# A nanobody against the helical face of a DUF1904 protein

A protein surface that mixes carboxylates, amides and leucines makes conflicting demands on a binder. Its nonpolar atoms reward burial, but polar groups covered along with them lose their water and need new hydrogen-bond partners. This was the problem posed by a DUF1904 domain-containing protein from Entomoplasmatales, for which a script tried mutations in a 125-residue nanobody. Every structure and binding outcome described here was predicted by computation, and none was measured.

Target sequence: MPIIKFSGVTQQRVEEYAKKIDEIAELIVAKSENIMFIYEGSKIYPIKDGQSSIYISVEWMSRVDKEQLLTNHLVNFFKNDSDKVGVFFTDMNNKWYMNGNKIG

Starting nanobody: QVQLVETGGGLVQTGGSLRLSCKASGRTSSIVYVGWFRQAPGKERDFVAKIIWKGSFTTYADSVKGRFTISRDNASNMVYLLMNNLKPEDTAVYYCAAQDETSVFGIDPEDFNYWGQGTQVTVSS

In silico complex, binder last:
């Protein structure tokens, strides 16, 4: 049910991050099979001092108390890729459907 | 405020085993990860292992994988480090350390918010 979308990083780095799925699931109280990692293949501007920002969008059934935990985990992983790692959370607000069934 | 107190250090022969304990007290509900570092004389404080405070996921330094096991008791505020097949290079002061949500959850000493006072482990030849 958590959907984590990555912009401004390489596909390889997203694949490496996704290998941490069991730790992430335990940290945010989710099932590993319910987490999606999406590589978006985009560039982010401006570029300053040879770096751009990293933008990570999280769409989930809101876990306000887990936002900071997931943010810290993402920042730790991506801190050597950019000095600016942005994380944005969006509540699915019970509008998530899988195979035609409402699942949250 | 979180307090951490280590026990269980001592002298052990090469190949032996030892179990360290860490008791957490205070605002323990704020802890996210708890783990162990060690510092040999003249060396930097090195990461050993950590575990999610209210969970089971563990991370180990490569030098201790397969020999050391970090665990916790769900009914208490205790974290353990079981050290098997000890070697002279494991000789160090061992520190219990914890991260709360203000940390970026790395494995460097500066990423840990709370520290115990340490317990000496000496492995003799």
């Amino acid at each position: 049910m958590p959907i984590i979308k990555f912009s401004g990083v390489t596909q390889q780095r997203v694949e490496e991050y996704a290998k941490k799925i069991d730790e992430i699931a335990e940290l945010i109280v989710a099932k590993s099979e319910n987490i999606m990692f999406i590589y978006e293949g985009s560039k982010i501007y401006p570029i300053k001092d040879g770096q751009s920002s990293i933008y990570i969008s999280v769409e989930w059934m809101s876990r306000v108390d887990k936002e900071q935990l997931l943010t810290n985990h993402l920042v730790n992983f991506f801190k050597n890729d950019s000095d600016k790692v942005g994380v944005f959370f969006t509540d699915m607000n019970n509008k998530w459907y899988m195979n035609g069934n409402k699942i949250g | 405020q979180v307090q951490l107190v280590e026990t269980g250090g001592g002298l052990v022969q090469t190949g032996g085993s030892l179990r360290l304990s860490c008791k957490a007290s205070g605002r323990t509900s704020s802890i996210v990860y708890v783990g162990w570092f060690r510092q040999a004389p003249g060396k930097e404080r090195d990461f050993v292992a950590k575990i999610i405070w209210k969970g089971s996921f563990t991370t180990y330094a490569d030098s201790v994988k397969g020999r050391f096991t970090i665990s916790r008791d769900n009914a208490s505020n205790m974290v353990y480090l079981l050290m098997n097949n000890l070697k002279p290079e494991d000789t160090a002061v061992y520190y219990c350390a914890a991260q709360d949500e203000t940390s970026v959850f790395g494995i460097d000493p500066e990423d840990f918010n709370y520290w115990g006072q340490g317990t000496q482990v000496t492995v003799s030849s």

Residues are numbered sequentially along each chain, without an antibody numbering scheme. The target presented an acidic helical stretch bearing Asp22, Glu23, Glu26 and Leu27, and a second running from Gln68 to Lys79. The nanobody met them with its binding loops, CDR1, CDR2 and CDR3. All mutations were in the nanobody, and each design was compared with the parent sequence, the best design up to that point.

## The aromatic contacts and the CDR3 backbone

The first design carried Phe105Thr in CDR3, where the phenyl ring had bridged the two helices by resting on target Leu27, Leu69, Asn72 and His73. The mutation was expected to weaken binding greatly. Thr105 kept none of that packing and made only a backbone hydrogen bond to target Asn76. A short, branched, polar side chain was probably a poor substitute for a ring between leucines.

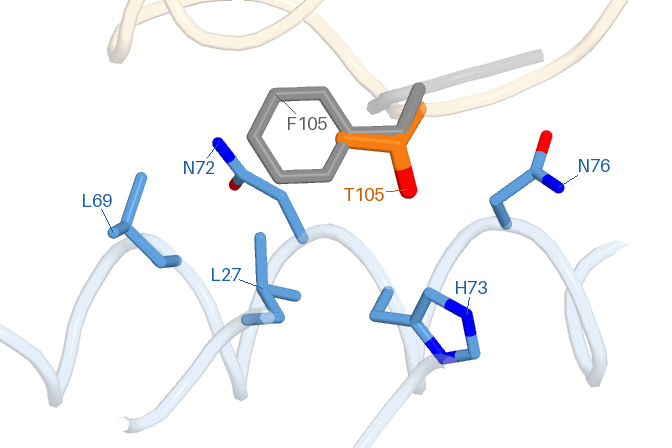
Phe105Thr beside target Leu27, Leu69, Asn72, His73 and Asn76, with the old side chain gray, the new one orange and target residues blue. Each close-up shows one of several predicted models, with close polar atoms joined by dashes; the discussion ignores those that don't recur across predictions.

Tyr33Phe/Phe57Tyr removed a hydroxyl from CDR1 and added one to CDR2. Tyr33 had hydrogen-bonded to target Glu23 and touched Leu27, while Phe57 lay against target Asp22 and Glu23, its backbone bonded to Glu26. Adding the pair made predicted binding far weaker. No reliable complex emerged, and this design alone could not show which mutation was responsible.

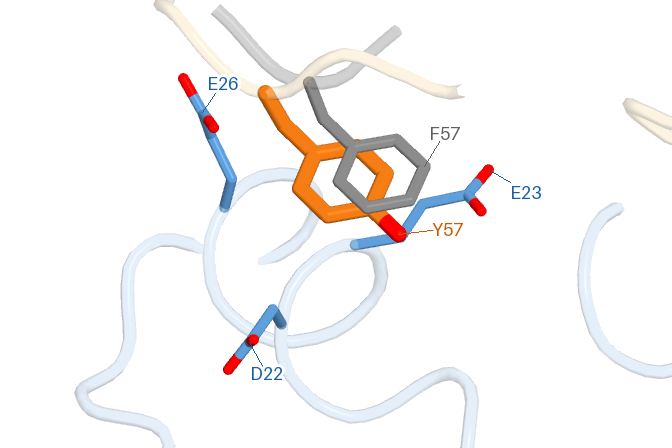
Phe57Tyr with target Asp22, Glu23 and Glu26.

Gly106Ala added a methyl group to a CDR3 residue whose backbone had hydrogen-bonded to target Asn76. The prediction flagged a possible large loss of affinity. The nanobody had no dependable placement on the target. Glycine tolerates close approaches and backbone angles that other residues resist, and either property may have mattered here.

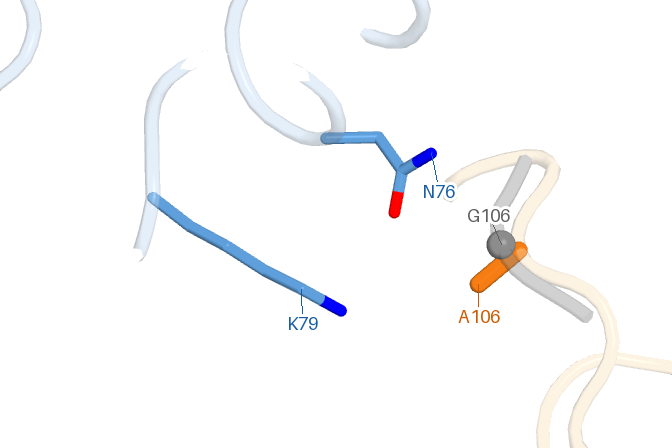
Gly106Ala with target Asn76 and Lys79.

## CDR2 and the acidic helix

Ser56Thr/Phe57Met altered neighbors in CDR2. Both had bonded to target Glu26 through the backbone, Ser56 also through its hydroxyl, and the Phe57 ring had covered target Asp22 and Glu23. Carrying these mutations, the nanobody was predicted to bind far worse than the parent sequence. The hydrogen bonds survived and Met57 added packing on Glu26, although the nanobody's Tyr33 lost contact with target Leu27. Such modest changes did not explain so large a loss.

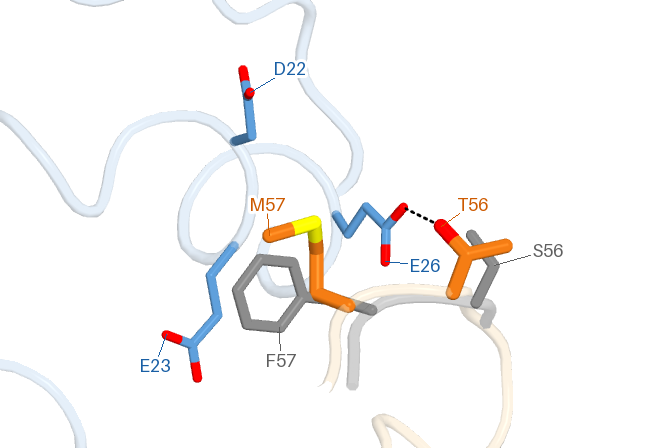
Ser56Thr/Phe57Met with target Asp22, Glu23 and Glu26.

Ile52Leu/Phe105Leu replaced the CDR2 isoleucine that leaned on target Glu26 and the CDR3 ring that spanned the helices. With both applied, binding was presumably much reduced. The calculation could not settle on a bound arrangement. Both positions had stayed hydrophobic, which suggested that shape mattered at one or both.

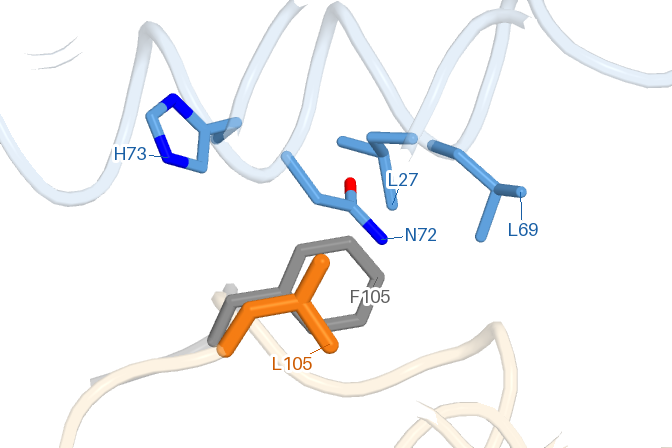
Phe105Leu with target Leu27, Leu69, Asn72 and His73.

Ser56Tyr/Gly106Glu enlarged two small residues, the hydrogen-bond partners of target Glu26 and Asn76, respectively. The combination was expected to weaken binding severely. Again there was no trustworthy complex. Crowding at either position was plausible, and alanine had already been poorly tolerated at 106.

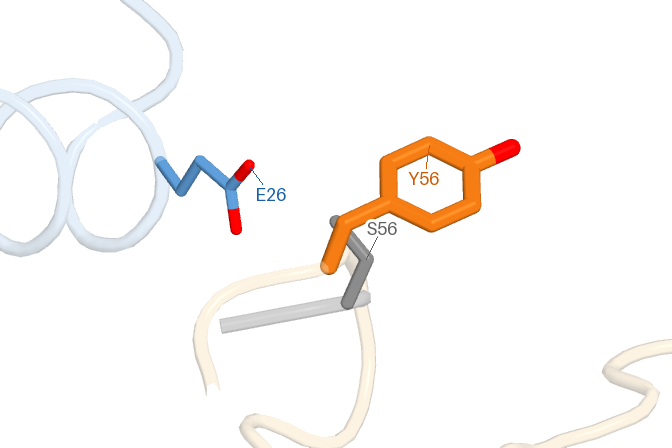
Ser56Tyr with target Glu26.

## CDR3 and the contacts around it

Lys54Arg/Phe105Gly exchanged a CDR2 lysine that had no consistent target contact and deleted the ring that lay on target Leu27, Leu69, Asn72 and His73. Adding these mutations made predicted binding weaker. Arg54 found no lasting partner, and Gly105 only grazed target Glu23 and His73. The surroundings shifted: nanobody Ile52 took over from Tyr33 on target Leu27, Ser103 lost its bond to target Asn72, and Val104 moved from target Asn76 to Leu69. The loops seemed to settle around the vacancy without making up for it.

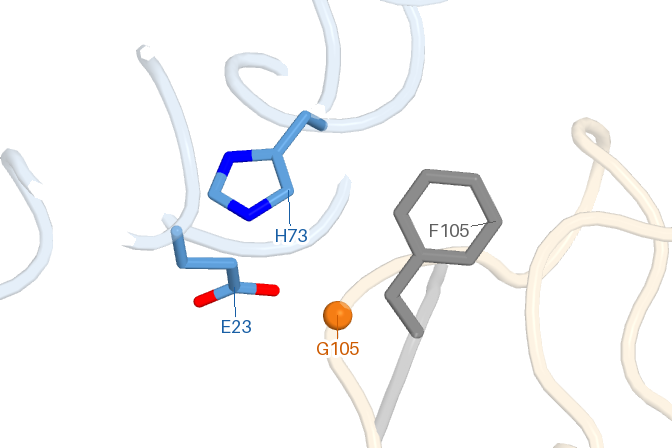
Phe105Gly with target Glu23 and His73, the old binder laid onto the new pose.

Ser103Asn placed an amide on a CDR3 residue that had bonded to target Asn72 through its backbone. The prediction flagged a possible loss of affinity. That bond remained, but target Leu27 lost contact with the nanobody's Phe105 and met Ile52 instead. The larger side chain may have nudged the loop and partly unseated the ring.

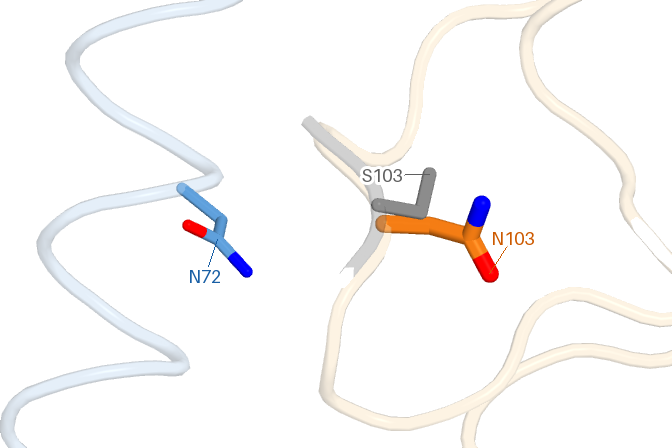
Ser103Asn with target Asn72.

Gly106Ser/Asp108Glu changed the CDR3 glycine bonded to target Asn76 and an aspartate that only brushed target Lys79. Carrying the pair, the nanobody was predicted to bind worse than the parent sequence. Ser106 lost the backbone bond and lay loosely near Asn76 and Lys79, while Glu108 held no stable contact. This was consistent with a preference for glycine at 106, although the contacts did not explain why the design suffered less than Gly106Ala.

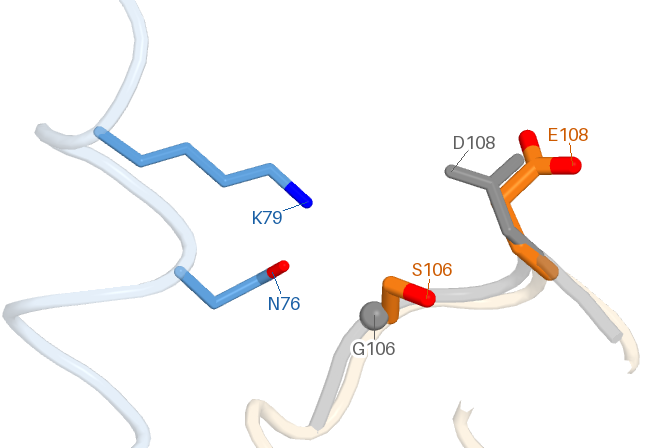
Gly106Ser/Asp108Glu with target Asn76 and Lys79.

Glu101Met/Phe105Tyr replaced a CDR3 glutamate whose backbone bonded to target Asn72 and put a hydroxyl on the bridging ring. With these applied, binding was presumably reduced. Yet Met101 kept its bond and gained packing on target Gln68 and Leu69, and Tyr105 kept the ring's contacts while adding a hydrogen bond to Asn72. The contacts gave no reason for the decline, though stripping water from the hydroxyl or removing the charge could have carried a cost.

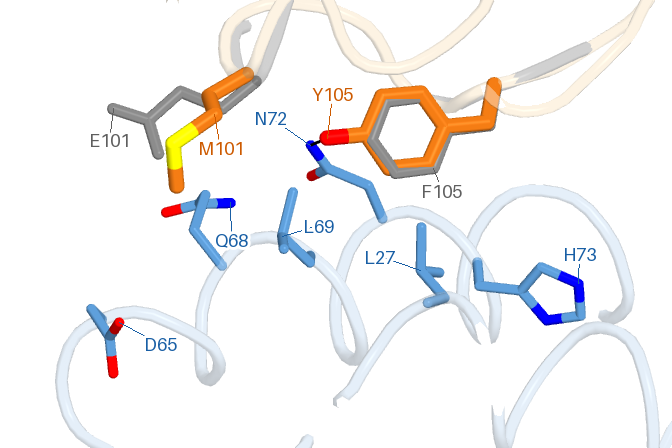
Glu101Met/Phe105Tyr with target Leu27, Asp65, Gln68, Leu69, Asn72 and His73.

Phe57Val shortened the CDR2 side chain that rested on target Asp22 and Glu23. The mutation was expected to weaken binding. Val57 still touched both and kept its backbone bond to target Glu26, on which it now also packed, while nanobody Tyr33 and Ile52 closed in on Glu23. A broad ring may have covered the nonpolar stems of these acidic residues better, however many neighbors valine touched.

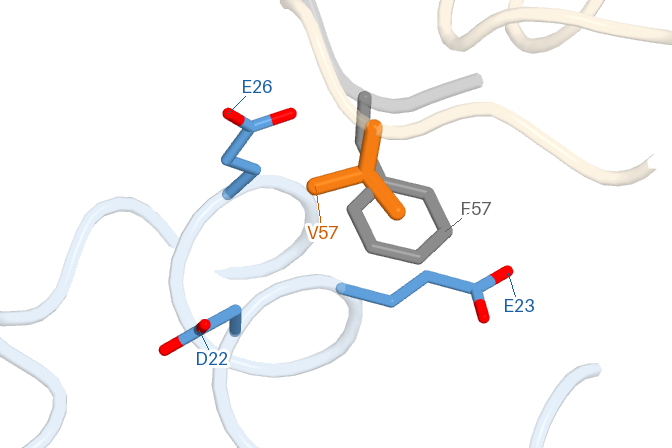
Phe57Val with target Asp22, Glu23 and Glu26.

Phe105Gly was then tried alone, removing the ring from between the target helices. Adding it made predicted binding weaker. As before, Gly105 made only glancing contact with target Glu23 and His73, and nanobody Tyr33, Ser103 and Val104 lost their holds on target Leu27, Asn72 and Asn76. Lys54Arg was therefore not needed for that disruption. Since glycine did less harm than threonine, side-chain size could not be the whole explanation, and a more flexible loop may have adjusted more easily.

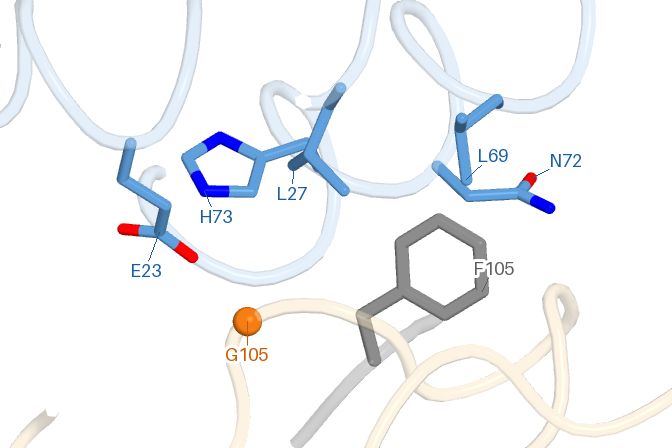
Phe105Gly with target Glu23, Leu27, Leu69, Asn72 and His73.

## The rim and the center of the interface

Thr102Ser removed a methyl group from a CDR3 residue that scarcely reached target Asn72. The prediction flagged a possible gain in affinity. Ser102 remained just as peripheral, but the neighboring Glu101 now packed against target Gln68. The benefit was probably indirect, perhaps because an unbranched residue let the loop settle more comfortably. This design became the parent sequence.

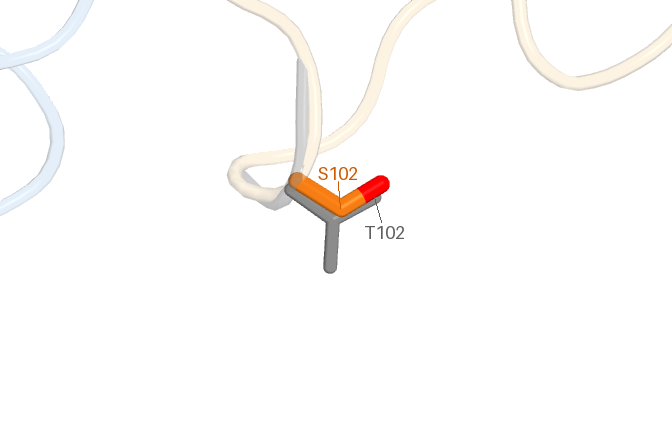
Thr102Ser, with no target residue close enough to be drawn.

On this background, Gly55Glu/Gly106Ala replaced a CDR2 glycine at the fringe of target Glu26 and the CDR3 glycine bonded to target Asn76. Carrying both, the nanobody was predicted to bind far worse than the parent sequence. No credible complex was obtained. A new carboxylate near Glu26 might have been repelled, but Gly106Ala alone had earlier been enough to give this result.

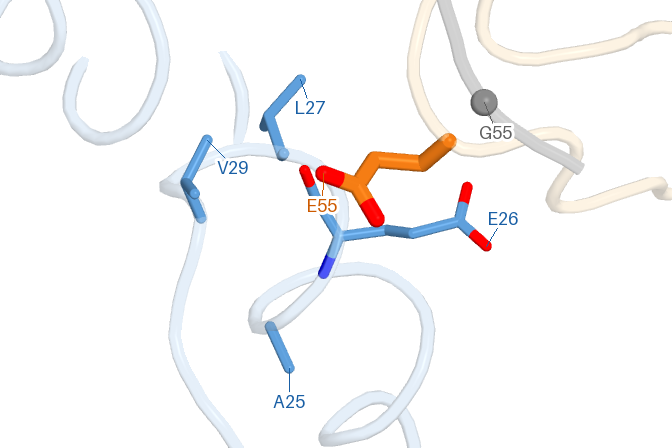
Gly55Glu with target Ala25, Glu26, Leu27 and Val29, the variant laid onto the earlier design's pose.

Lys54Arg/Phe105Gly was repeated with Ser102 present, again changing the unengaged lysine and the bridging ring. With the pair applied, binding was presumably reduced. Arg54 stayed unengaged, and Gly105 merely skimmed target Lys20, Glu23 and His73. Nanobody Glu101 gained a hydrogen bond to the backbone of target Leu69, but Tyr33, Ser103 and Val104 lost the same contacts as before. Ser102 apparently did not relieve the need for the ring.

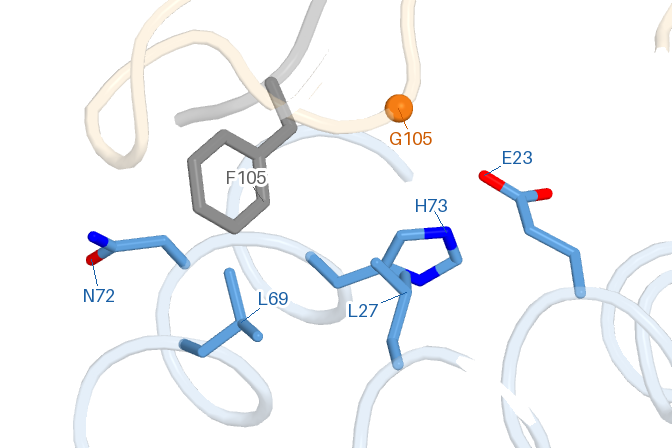
Phe105Gly with target Glu23, Leu27, Leu69, Asn72 and His73.

Tyr33Phe, now without Phe57Tyr, removed only the hydroxyl from the CDR1 residue that bonded to target Glu23 and lay on Leu27. It was expected to weaken binding greatly. The model gave no reliable bound structure. The hydroxyl probably satisfied a carboxylate that would otherwise be covered without a partner. This mutation could thus account for the earlier double mutant's result, leaving the effect of Phe57Tyr unknown.

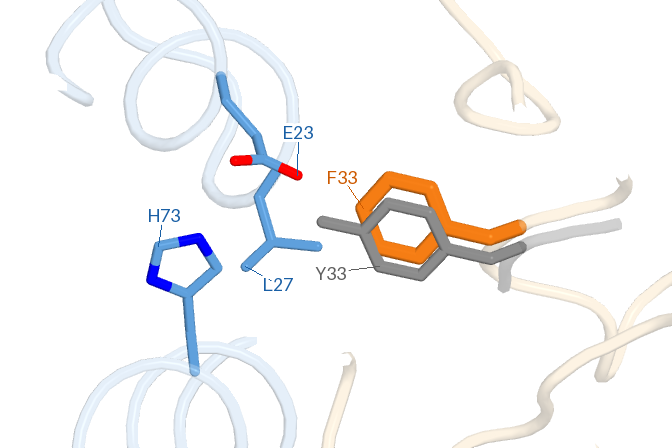
Tyr33Phe with target Glu23, Leu27 and His73.

Val104Ile/Asp111Tyr lengthened a CDR3 side chain resting on target Asn76 and replaced an aspartate that hardly touched target Lys79. Adding the pair made predicted binding tighter. Ile104 reached target Val75 as well as Asn76, and nanobody Phe105 gained a backbone hydrogen bond to Asn76, while Tyr111 remained marginal to Lys79. Extra hydrophobic contact at 104 was a plausible cause, but neither mutation was tested alone. Both were retained.

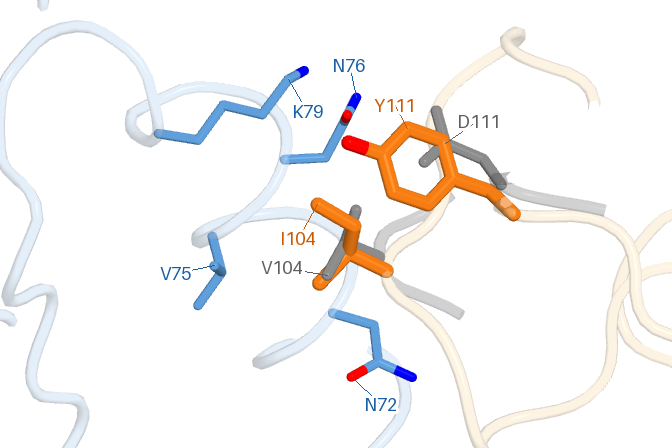
Val104Ile/Asp111Tyr with target Asn72, Val75, Asn76 and Lys79.

## What the site asks of a binder

The best design, Thr102Ser/Val104Ile/Asp111Tyr, had a confidently modelled interface and was predicted to bind far better than the starting nanobody.

Final sequence: QVQLVETGGGLVQTGGSLRLSCKASGRTSSIVYVGWFRQAPGKERDFVAKIIWKGSFTTYADSVKGRFTISRDNASNMVYLLMNNLKPEDTAVYYCAAQDESSIFGIDPEYFNYWGQGTQVTVSS

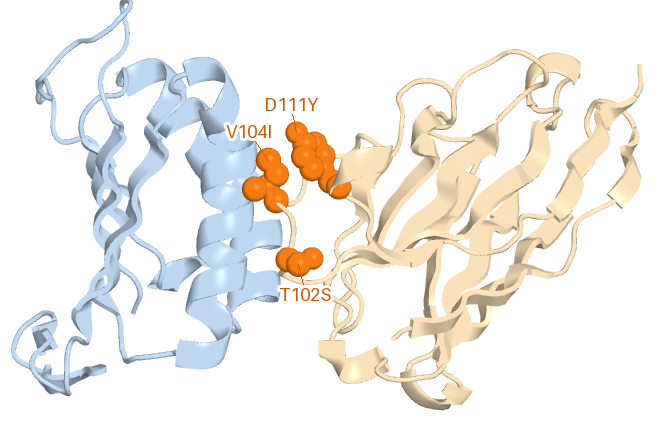
The final complex, with the target pale blue, the nanobody pale orange and the side chains that differ from the start shown as orange spheres.

On the acidic helix, the predictions favored tyrosine at nanobody position 33 to donate a hydrogen bond to target Glu23, and phenylalanine at 57 to cover target Asp22 and Glu23. Ile52 and Ser56 were best left against target Glu26, although they were changed only alongside other residues. Between the helices, no design that replaced Phe105 matched its parent sequence.

Along the other helix, the predictions favored a CDR3 with its backbone bonded to target Asn72 and Asn76, serine at 102 and 103, and glycine at 106. Isoleucine at 104, reaching target Val75, was favored in combination with tyrosine at 111. The changes they argued against most consistently were removing the Tyr33 hydroxyl, giving up the ring at 57 or 105, and placing any of the tested side chains at 106.